User: How does a nanobody grip a site that mixes greasy methionines and isoleucines with charged aspartates, spread over a helix and a neighboring strand? The target is a bacterial cytoplasmic protein.

Target sequence: MKGPWTSSGVETFKVVVGTGVIKLFIPECRSLKEKRAVIRRVISRVRHGFNVSMAEVGENDAWKRCTLGFAIVGNDRGHIDATMNAVMKCVDSLRLADIIDAKMEMINLSVIGGDQYLQEGKFDES

Starting nanobody: QVQLQESGGGLVQAGGSLRLSCAKSGRGSWVLGMGWFRQAPGKEREFVAAINFSGGRTNYADSVKGRFTILRDKGMNTAYLQMNSLEPEDTAVYYCAALVVLFGGGGPQVFWGQGTQVTVSS

In silico complex, binder last:
Amino acid sequence: MKGPWTSSGVETFKVVVGTGVIKLFIPECRSLKEKRAVIRRVISRVRHGFNVSMAEVGENDAWKRCTLGFAIVGNDRGHIDATMNAVMKCVDSLRLADIIDAKMEMINLSVIGGDQYLQEGKFDES
Amino acid sequence: QVQLQESGGGLVQAGGSLRLSCAKSGRGSWVLGMGWFRQAPGKEREFVAAINFSGGRTNYADSVKGRFTILRDKGMNTAYLQMNSLEPEDTAVYYCAALVVLFGGGGPQVFWGQGTQVTVSS
Repeated sequence: MKGPWTSSGVETFKVVVGTGVIKLFIPECRSLKEKRAVIRRVISRVRHGFNVSMAEVGENDAWKRCTLGFAIVGNDRGHIDATMNAVMKCVDSLRLADIIDAKMEMINLSVIGGDQYLQEGKFDES
Repeated sequence: QVQLQESGGGLVQAGGSLRLSCAKSGRGSWVLGMGWFRQAPGKEREFVAAINFSGGRTNYADSVKGRFTILRDKGMNTAYLQMNSLEPEDTAVYYCAALVVLFGGGGPQVFWGQGTQVTVSS
């Protein structure tokens, strides 16, 4: 069994970040106060069901529109994929707002070899 | 991979009806909406109808308003085009299009079906 710090055959543990923006349309909204209540409810329901960071990131002054940003961290692309789908399903199923646009990215972060510098004595050579 | 499977075309007499279907397959994506375009011989492809999957809002070309209805089944990632009161001028190859967000693929992309022939005889 190889650990993450073995000198040979080191398998970096992957950090996968799923992130995106979701543009919402709220056709029956009549005020910024009403919009903020809808948006707070959407964010609350998503965060209750999923380990996700989510916030309004644009169109703050528009009554009928909102752009939400979100991020999900994990170590498995398949799980992140499934979670992104479930978040989209959750937002859509609430029937509080319509999804009219979205953009989705996945970012992989590899383990960097800082520990190898310390073991090889390169820390003081910088 | 996203693929669209179309069905429901064929030959029909003027005044008749047909129902086209378009189903999206593939994982790792979200369907924002679907629609149909059509192309008759010697003519440019033209917009027919589209539907937003989340809210169900529809848009139709003026030439088909009142005769065609676009519907969706979100669970099956499928859209249907109900075509009533067909006229010979509706004869064309009908292409399904889907607006899809790929997880990890950036913004929305359009995917096209293979097309299905609709022929309306007088």

Reply: It has to cover the greasy side chains while giving polar groups a partner. Every structure and binding effect here is computed, not measured. Numbering runs sequentially along each chain, with no antibody scheme.

Initially, binder W30 lies against target M88, K89, D92 and I99, and binder F103 against target D81, M84, N85 and M104. Binder glycines 104 to 106, in CDR3, hydrogen-bond to the target's M104 backbone.

User: Is the candidate with G28R, G55Y and F103M a gain or a loss for binding?

Reply: A large predicted loss, with no reliable bound pose. Binder G28 and G55 only graze target D81 and D98, while F103 covers the patch around target M84. Crowding or losing that ring could be responsible.

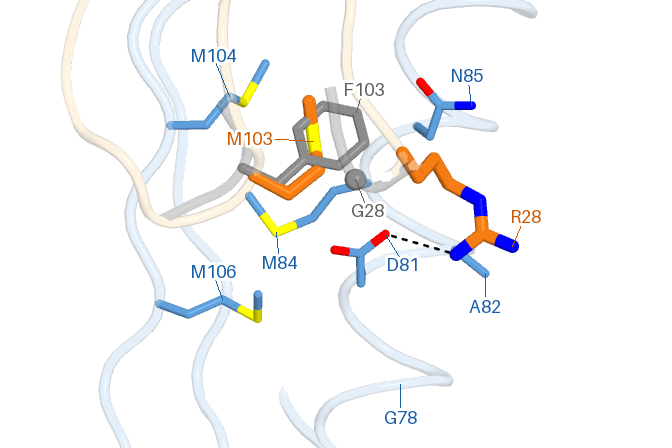
F103M and G28R near target D81, M84 and M104, with old side chains gray, new ones orange and target residues blue. Throughout, dashed lines are the polar contacts of just the one model drawn; the text follows the consensus of the predictions, so the two can differ.

User: Does combining G28Y, V101W and G106D gain or lose affinity?

Reply: It loses much of its predicted affinity, and its placement is uncertain. Tryptophan may be too big where binder V101 meets target A102 and M104, though either glycine replacement could also hurt.

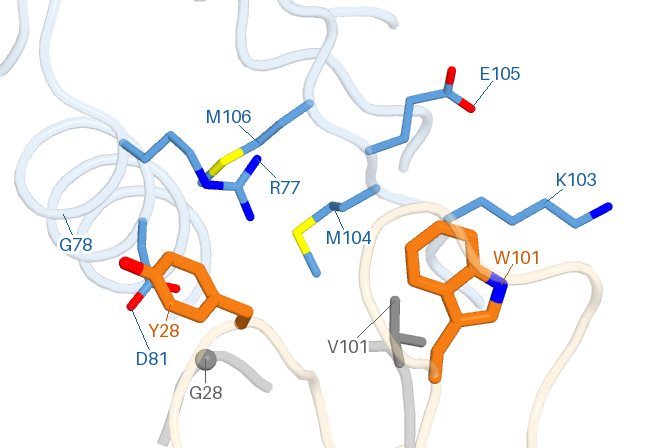
V101W and G28Y near target D81, K103 and M104.

User: How do S29T, L32G and G105T alter the interaction?

Reply: The modelled interaction is greatly diminished, leaving no trustworthy pose. The mutations remove the leucine resting on target D101, put a branched residue where glycine bonds to target M104, and alter a marginal contact with target N85. Their effects cannot be separated.

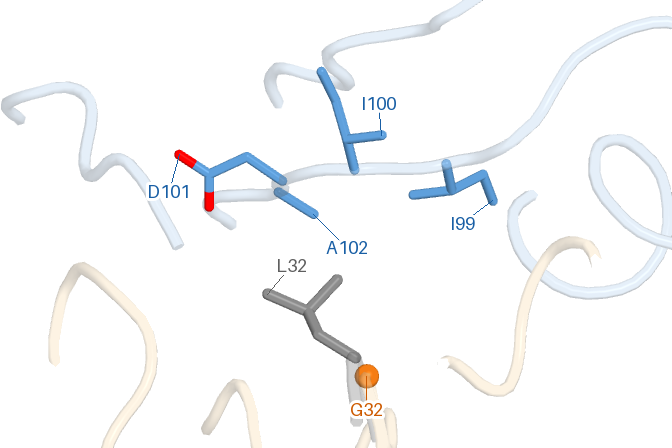
L32G beside target I100 and D101.

User: Are W30L, S54W and G104S a gain or a loss?

Reply: Seemingly a heavy loss, as the prediction finds no convincing complex. Leucine offers the target helix less surface than W30, and tryptophan cannot mimic the small S54 hydroxyl, which hydrogen-bonds to target D92 and the I99 backbone.

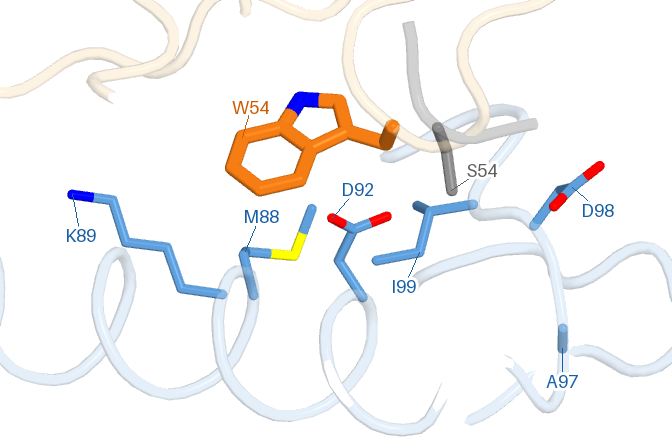
S54W near target D92, D98 and I99.

User: What happens to affinity with N52R, F103Y and G104S?

Reply: It gains predicted affinity, making this the best design so far. Binder Y103 keeps a ring on target M84 and M104 and adds a hydrogen bond to target N85, plausibly a useful pairing. Binder R52 bonds to the target backbone at I100, where N52 used I99, and binder M76 reaches target D92.

The gain comes despite losing the backbone bonds from binder 104 and 105 and the salt bridges from binder R57 and K74. No single mutation can take the credit.

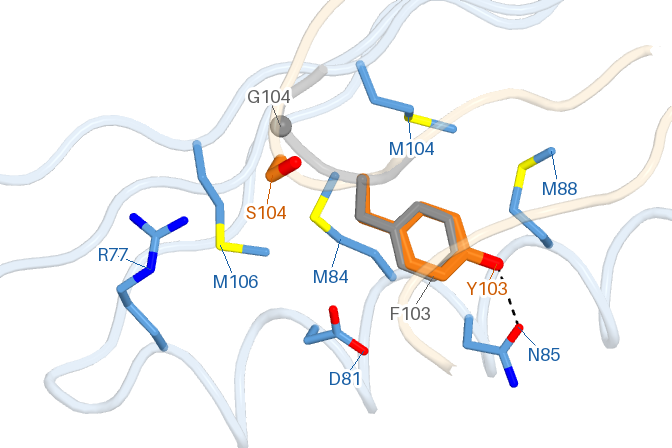
F103Y and G104S near target M84, N85 and M104.

User: On that new base, how do V100I, Y103F and S104T change the interaction?

Reply: They leave it about unaltered in the prediction and are not kept. Binder F103 gives up the hydrogen bond to target N85 but makes backbone bonds to target E105 and M106. Binder T104 leans on target M106, and I100 makes no lasting contact. The tyrosine hydroxyl appears dispensable in this setting.

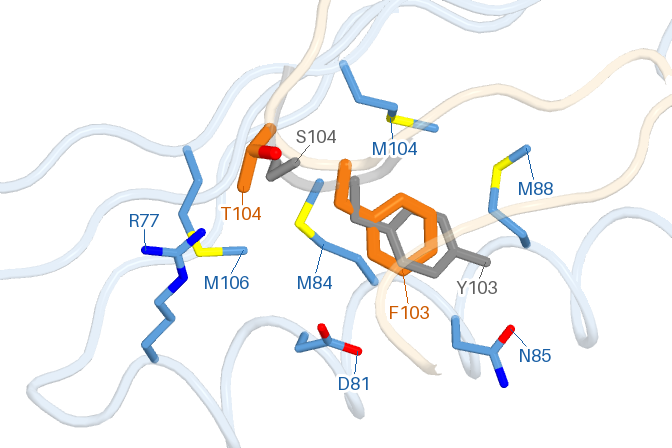
Y103F and S104T near target N85, M104 and M106.

User: Is V110L a gain or a loss?

Reply: Seemingly neither; the prediction is a wash, so valine stays. Neither side chain steadily touches the target.

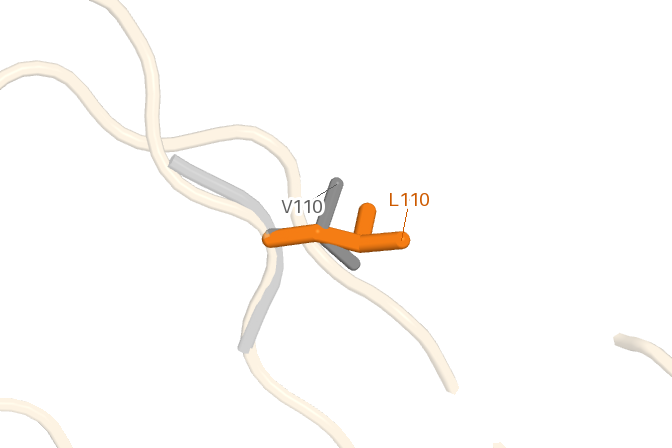
V110L, with no target residue close enough to draw.

User: Does G106Y gain or lose affinity?

Reply: Predicted affinity falls sharply. The backbone bond to target M104 survives, and binder M76 leaves target D92, which hardly explains so large a drop. The loop may need glycine's flexibility here.

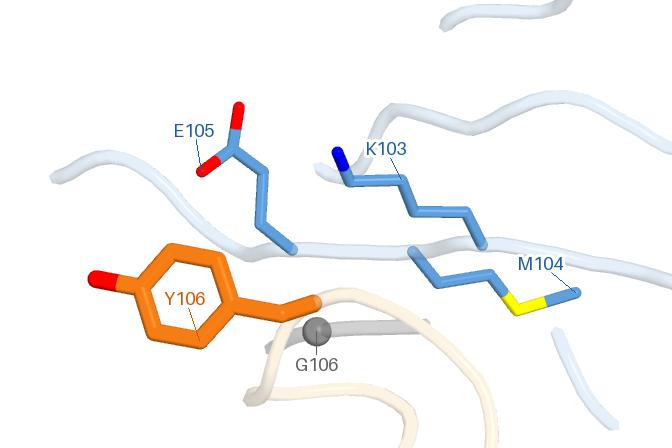
G106Y beside target K103, M104 and E105.

User: How does S54N alter the interaction?

Reply: The computed interaction is diminished. Asparagine keeps serine's hydrogen bonds to target D92 and I99. Binder K74 regains its salt bridge to target D92 but also approaches the like-charged target R95, while binder M76 loses contact. The larger side chain may unsettle its surroundings.

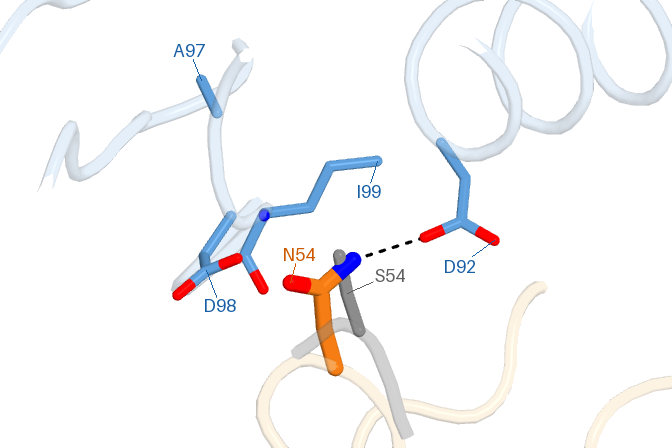
S54N near target D92, D98 and I99.

User: Would you call S29F, L99V and P108R a gain or a loss?

Reply: A predicted gain, and all three are carried forward. Binder P108 only brushed target D101 and A102, whereas R108 forms a salt bridge with that aspartate. This is the likeliest contributor, though it is not isolated, since F29 just grazes target N85 and V99 has no steady contact. Binder Y103 also picks up backbone bonds to target E105 and M106, and binder G105 replaces G106 in bonding to target M104.

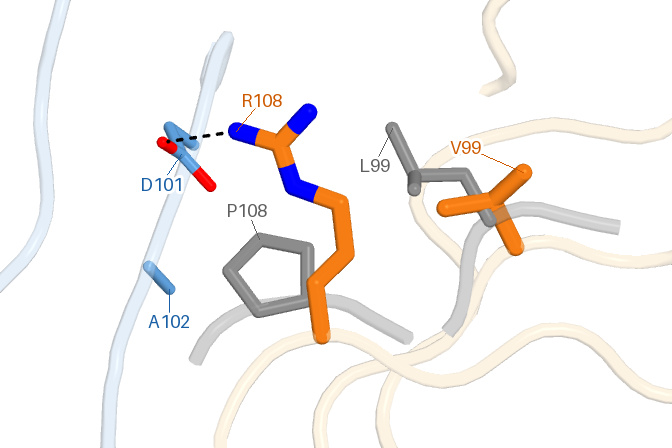
P108R and L99V, with target D101 and A102.

User: Against the best design so far, does S54H gain or lose affinity?

Reply: It loses a great deal of predicted affinity. Histidine still hydrogen-bonds to target D92, but the bond to the target's I99 backbone disappears. Since asparagine kept both and still fared worse, serine's small size probably matters too.

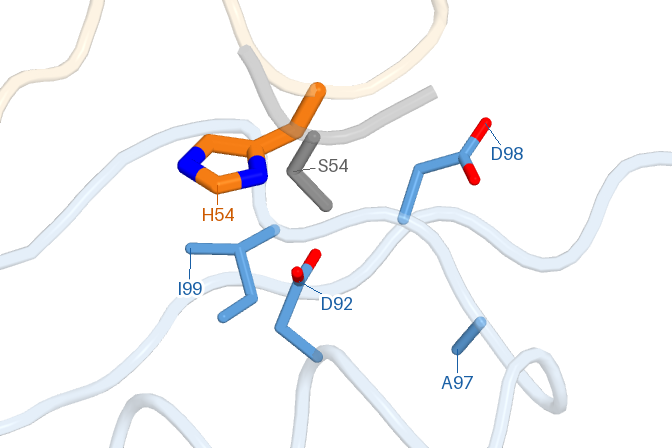
S54H near target D92 and I99.

User: What do V101A, Y103I and G105Y do to the interaction?

Reply: It is greatly diminished in the model, with no dependable pose. Alanine offers less cover for target A102 and M104, isoleucine lacks the ring lying on target M84 and N85, and tyrosine adds bulk where glycine bonds to the target strand. Any of these might contribute.

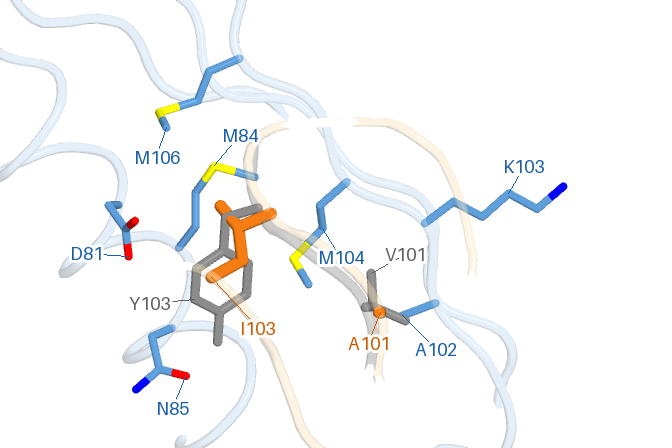
Y103I and V101A near target M84, A102 and M104.

User: Is F53W a gain or a loss?

Reply: A gain in predicted binding, and it becomes the best design so far. Neither ring steadily touches the target, so the effect is presumably indirect, perhaps through the shape of CDR2. Binder S54 regains contact with target D98 and binder K74 pairs with target D92, while backbone bonds to target M104 and M106 are lost.

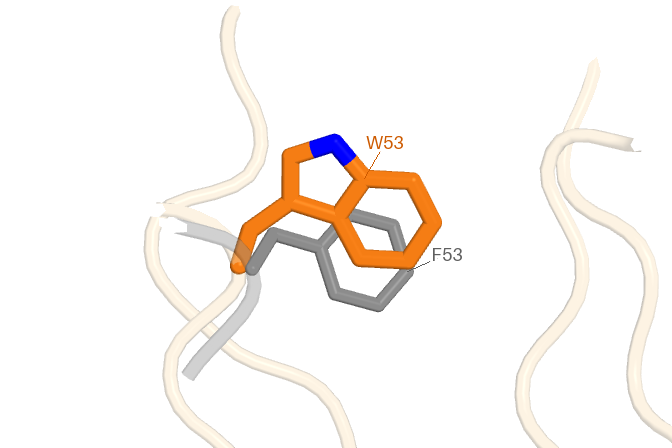
F53W, with no target residue within drawing range.

User: Does affinity rise or fall with S54G, Y103F and R108P?

Reply: It is predicted to fall steeply. Glycine drops serine's hydrogen bonds to target D92 and I99, proline removes the salt bridge to target D101, and phenylalanine keeps its packing but loses bonds to target N85 and E105. Y103F was tolerated in an earlier combination, which points toward the other two mutations.

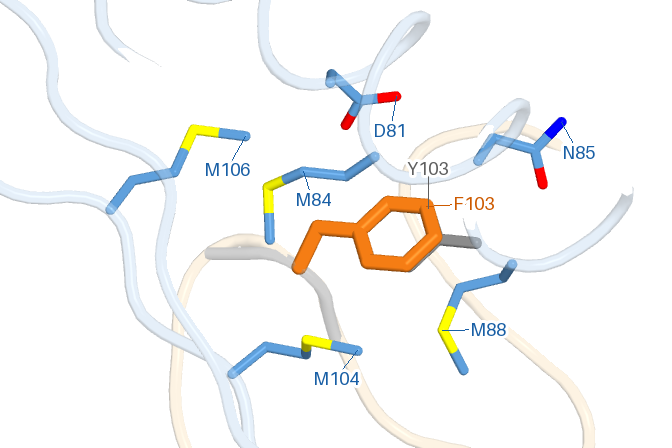
Y103F against target M84, N85, M88 and M104.

User: How do F29T, L102Y and G105V affect the interaction?

Reply: The predicted interaction is diminished. Before and after, these binder positions merely skim the target, 29 at N85 and the others around M104. Binder S104 and G106 even gain backbone bonds, so the contacts do not explain the decline.

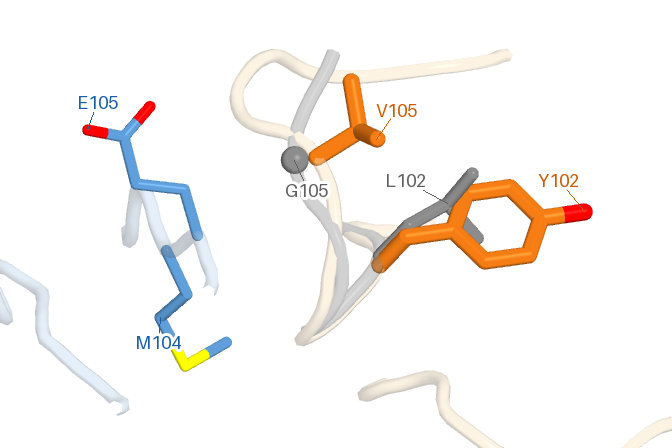
G105V and L102Y beside target M104 and E105.

User: Are S54R, Y103R and S104A a gain or a loss?

Reply: A large predicted loss, without a credible pose. Binder S104 has little contact to lose. Arginine might seem suited to nearby target aspartates, but it is probably too long for serine's place and a poor substitute for a ring on methionines.

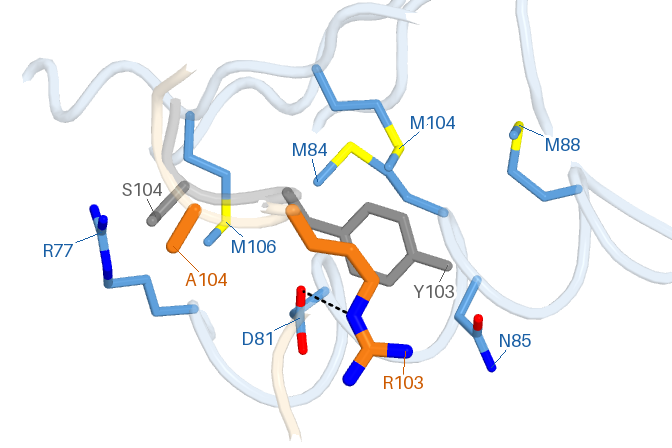
Y103R and S104A near target D81, M84 and M104.

User: Do G28M, V101L and Y103D gain or lose affinity?

Reply: They lose substantially in predicted affinity. Binder D103 makes none of tyrosine's contacts, and binder F29 moves onto target D81, M84 and N85, suggesting a shifted pose. Binder L101 still meets target A102 and M104, while M28 finds no steady partner. The likeliest cause is a carboxylate facing a greasy patch next to target D81.

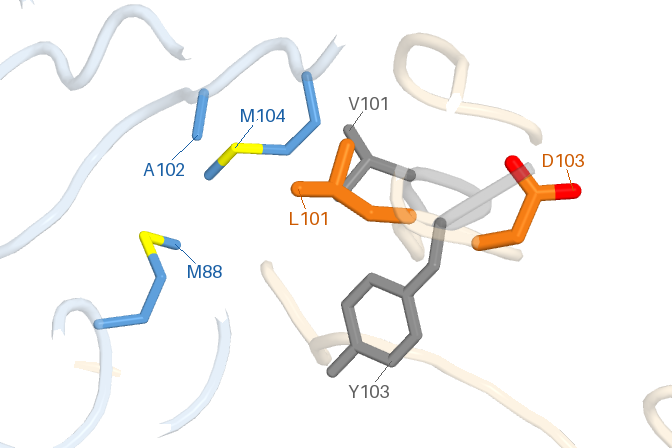
Y103D and V101L near target M88, A102 and M104, with the old binder overlaid on the new pose.

User: How does L32A alter the interaction?

Reply: The modelled interaction is greatly diminished. Alanine no longer reaches target D101, and binder W30 shifts from target K89 and D92 toward D101 and A102. Leucine apparently fills space that keeps the tryptophan against the helix.

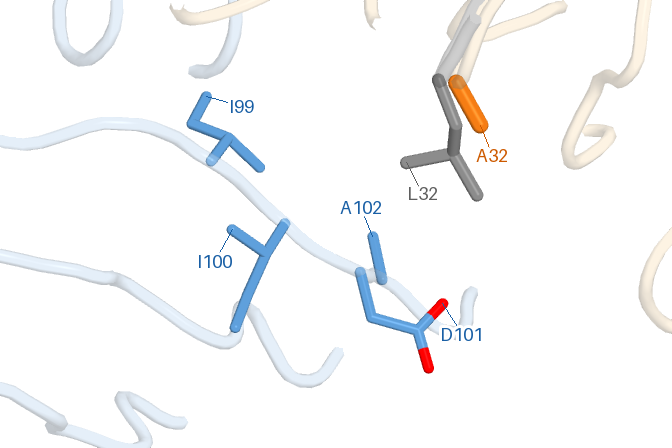
L32A beside target I99, D101 and A102.

User: Which design is best overall?

Reply: The F53W candidate, which also carries S29F, N52R, L99V, F103Y, G104S and P108R. It is predicted to bind far better than the start, with a confidently modelled interface.

Final sequence: QVQLQESGGGLVQAGGSLRLSCAKSGRGFWVLGMGWFRQAPGKEREFVAAIRWSGGRTNYADSVKGRFTILRDKGMNTAYLQMNSLEPEDTAVYYCAAVVVLYSGGGRQVFWGQGTQVTVSS

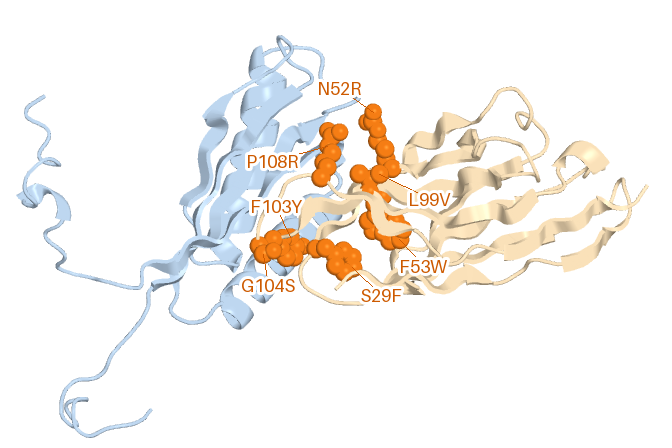
The whole final complex, target pale blue and binder pale orange, with side chains that differ from the start as orange spheres.

User: What does this target want from a binder?

Reply: The predictions favor aromatic cover for its greasy patches: tyrosine or phenylalanine at binder 103 over target M84, N85 and M104, and tryptophan at binder 30 over target M88 and I99, though W30 is never varied alone. Leucine at binder 32 seems to support that tryptophan, and a compact valine at binder 101 covers target A102 and M104.

For the polar groups, they favor serine at binder 54, bridging target D92 and the I99 backbone, with binder K74 and R108 pairing with target D92 and D101. Binder R52 rests on target I100, and tryptophan at binder 53 helps without steady contact.

They disfavor enlarging S54, shrinking L32 and adding bulk at G106. Every candidate lacking an aromatic ring at binder 103 also fares poorly, although each carries other mutations.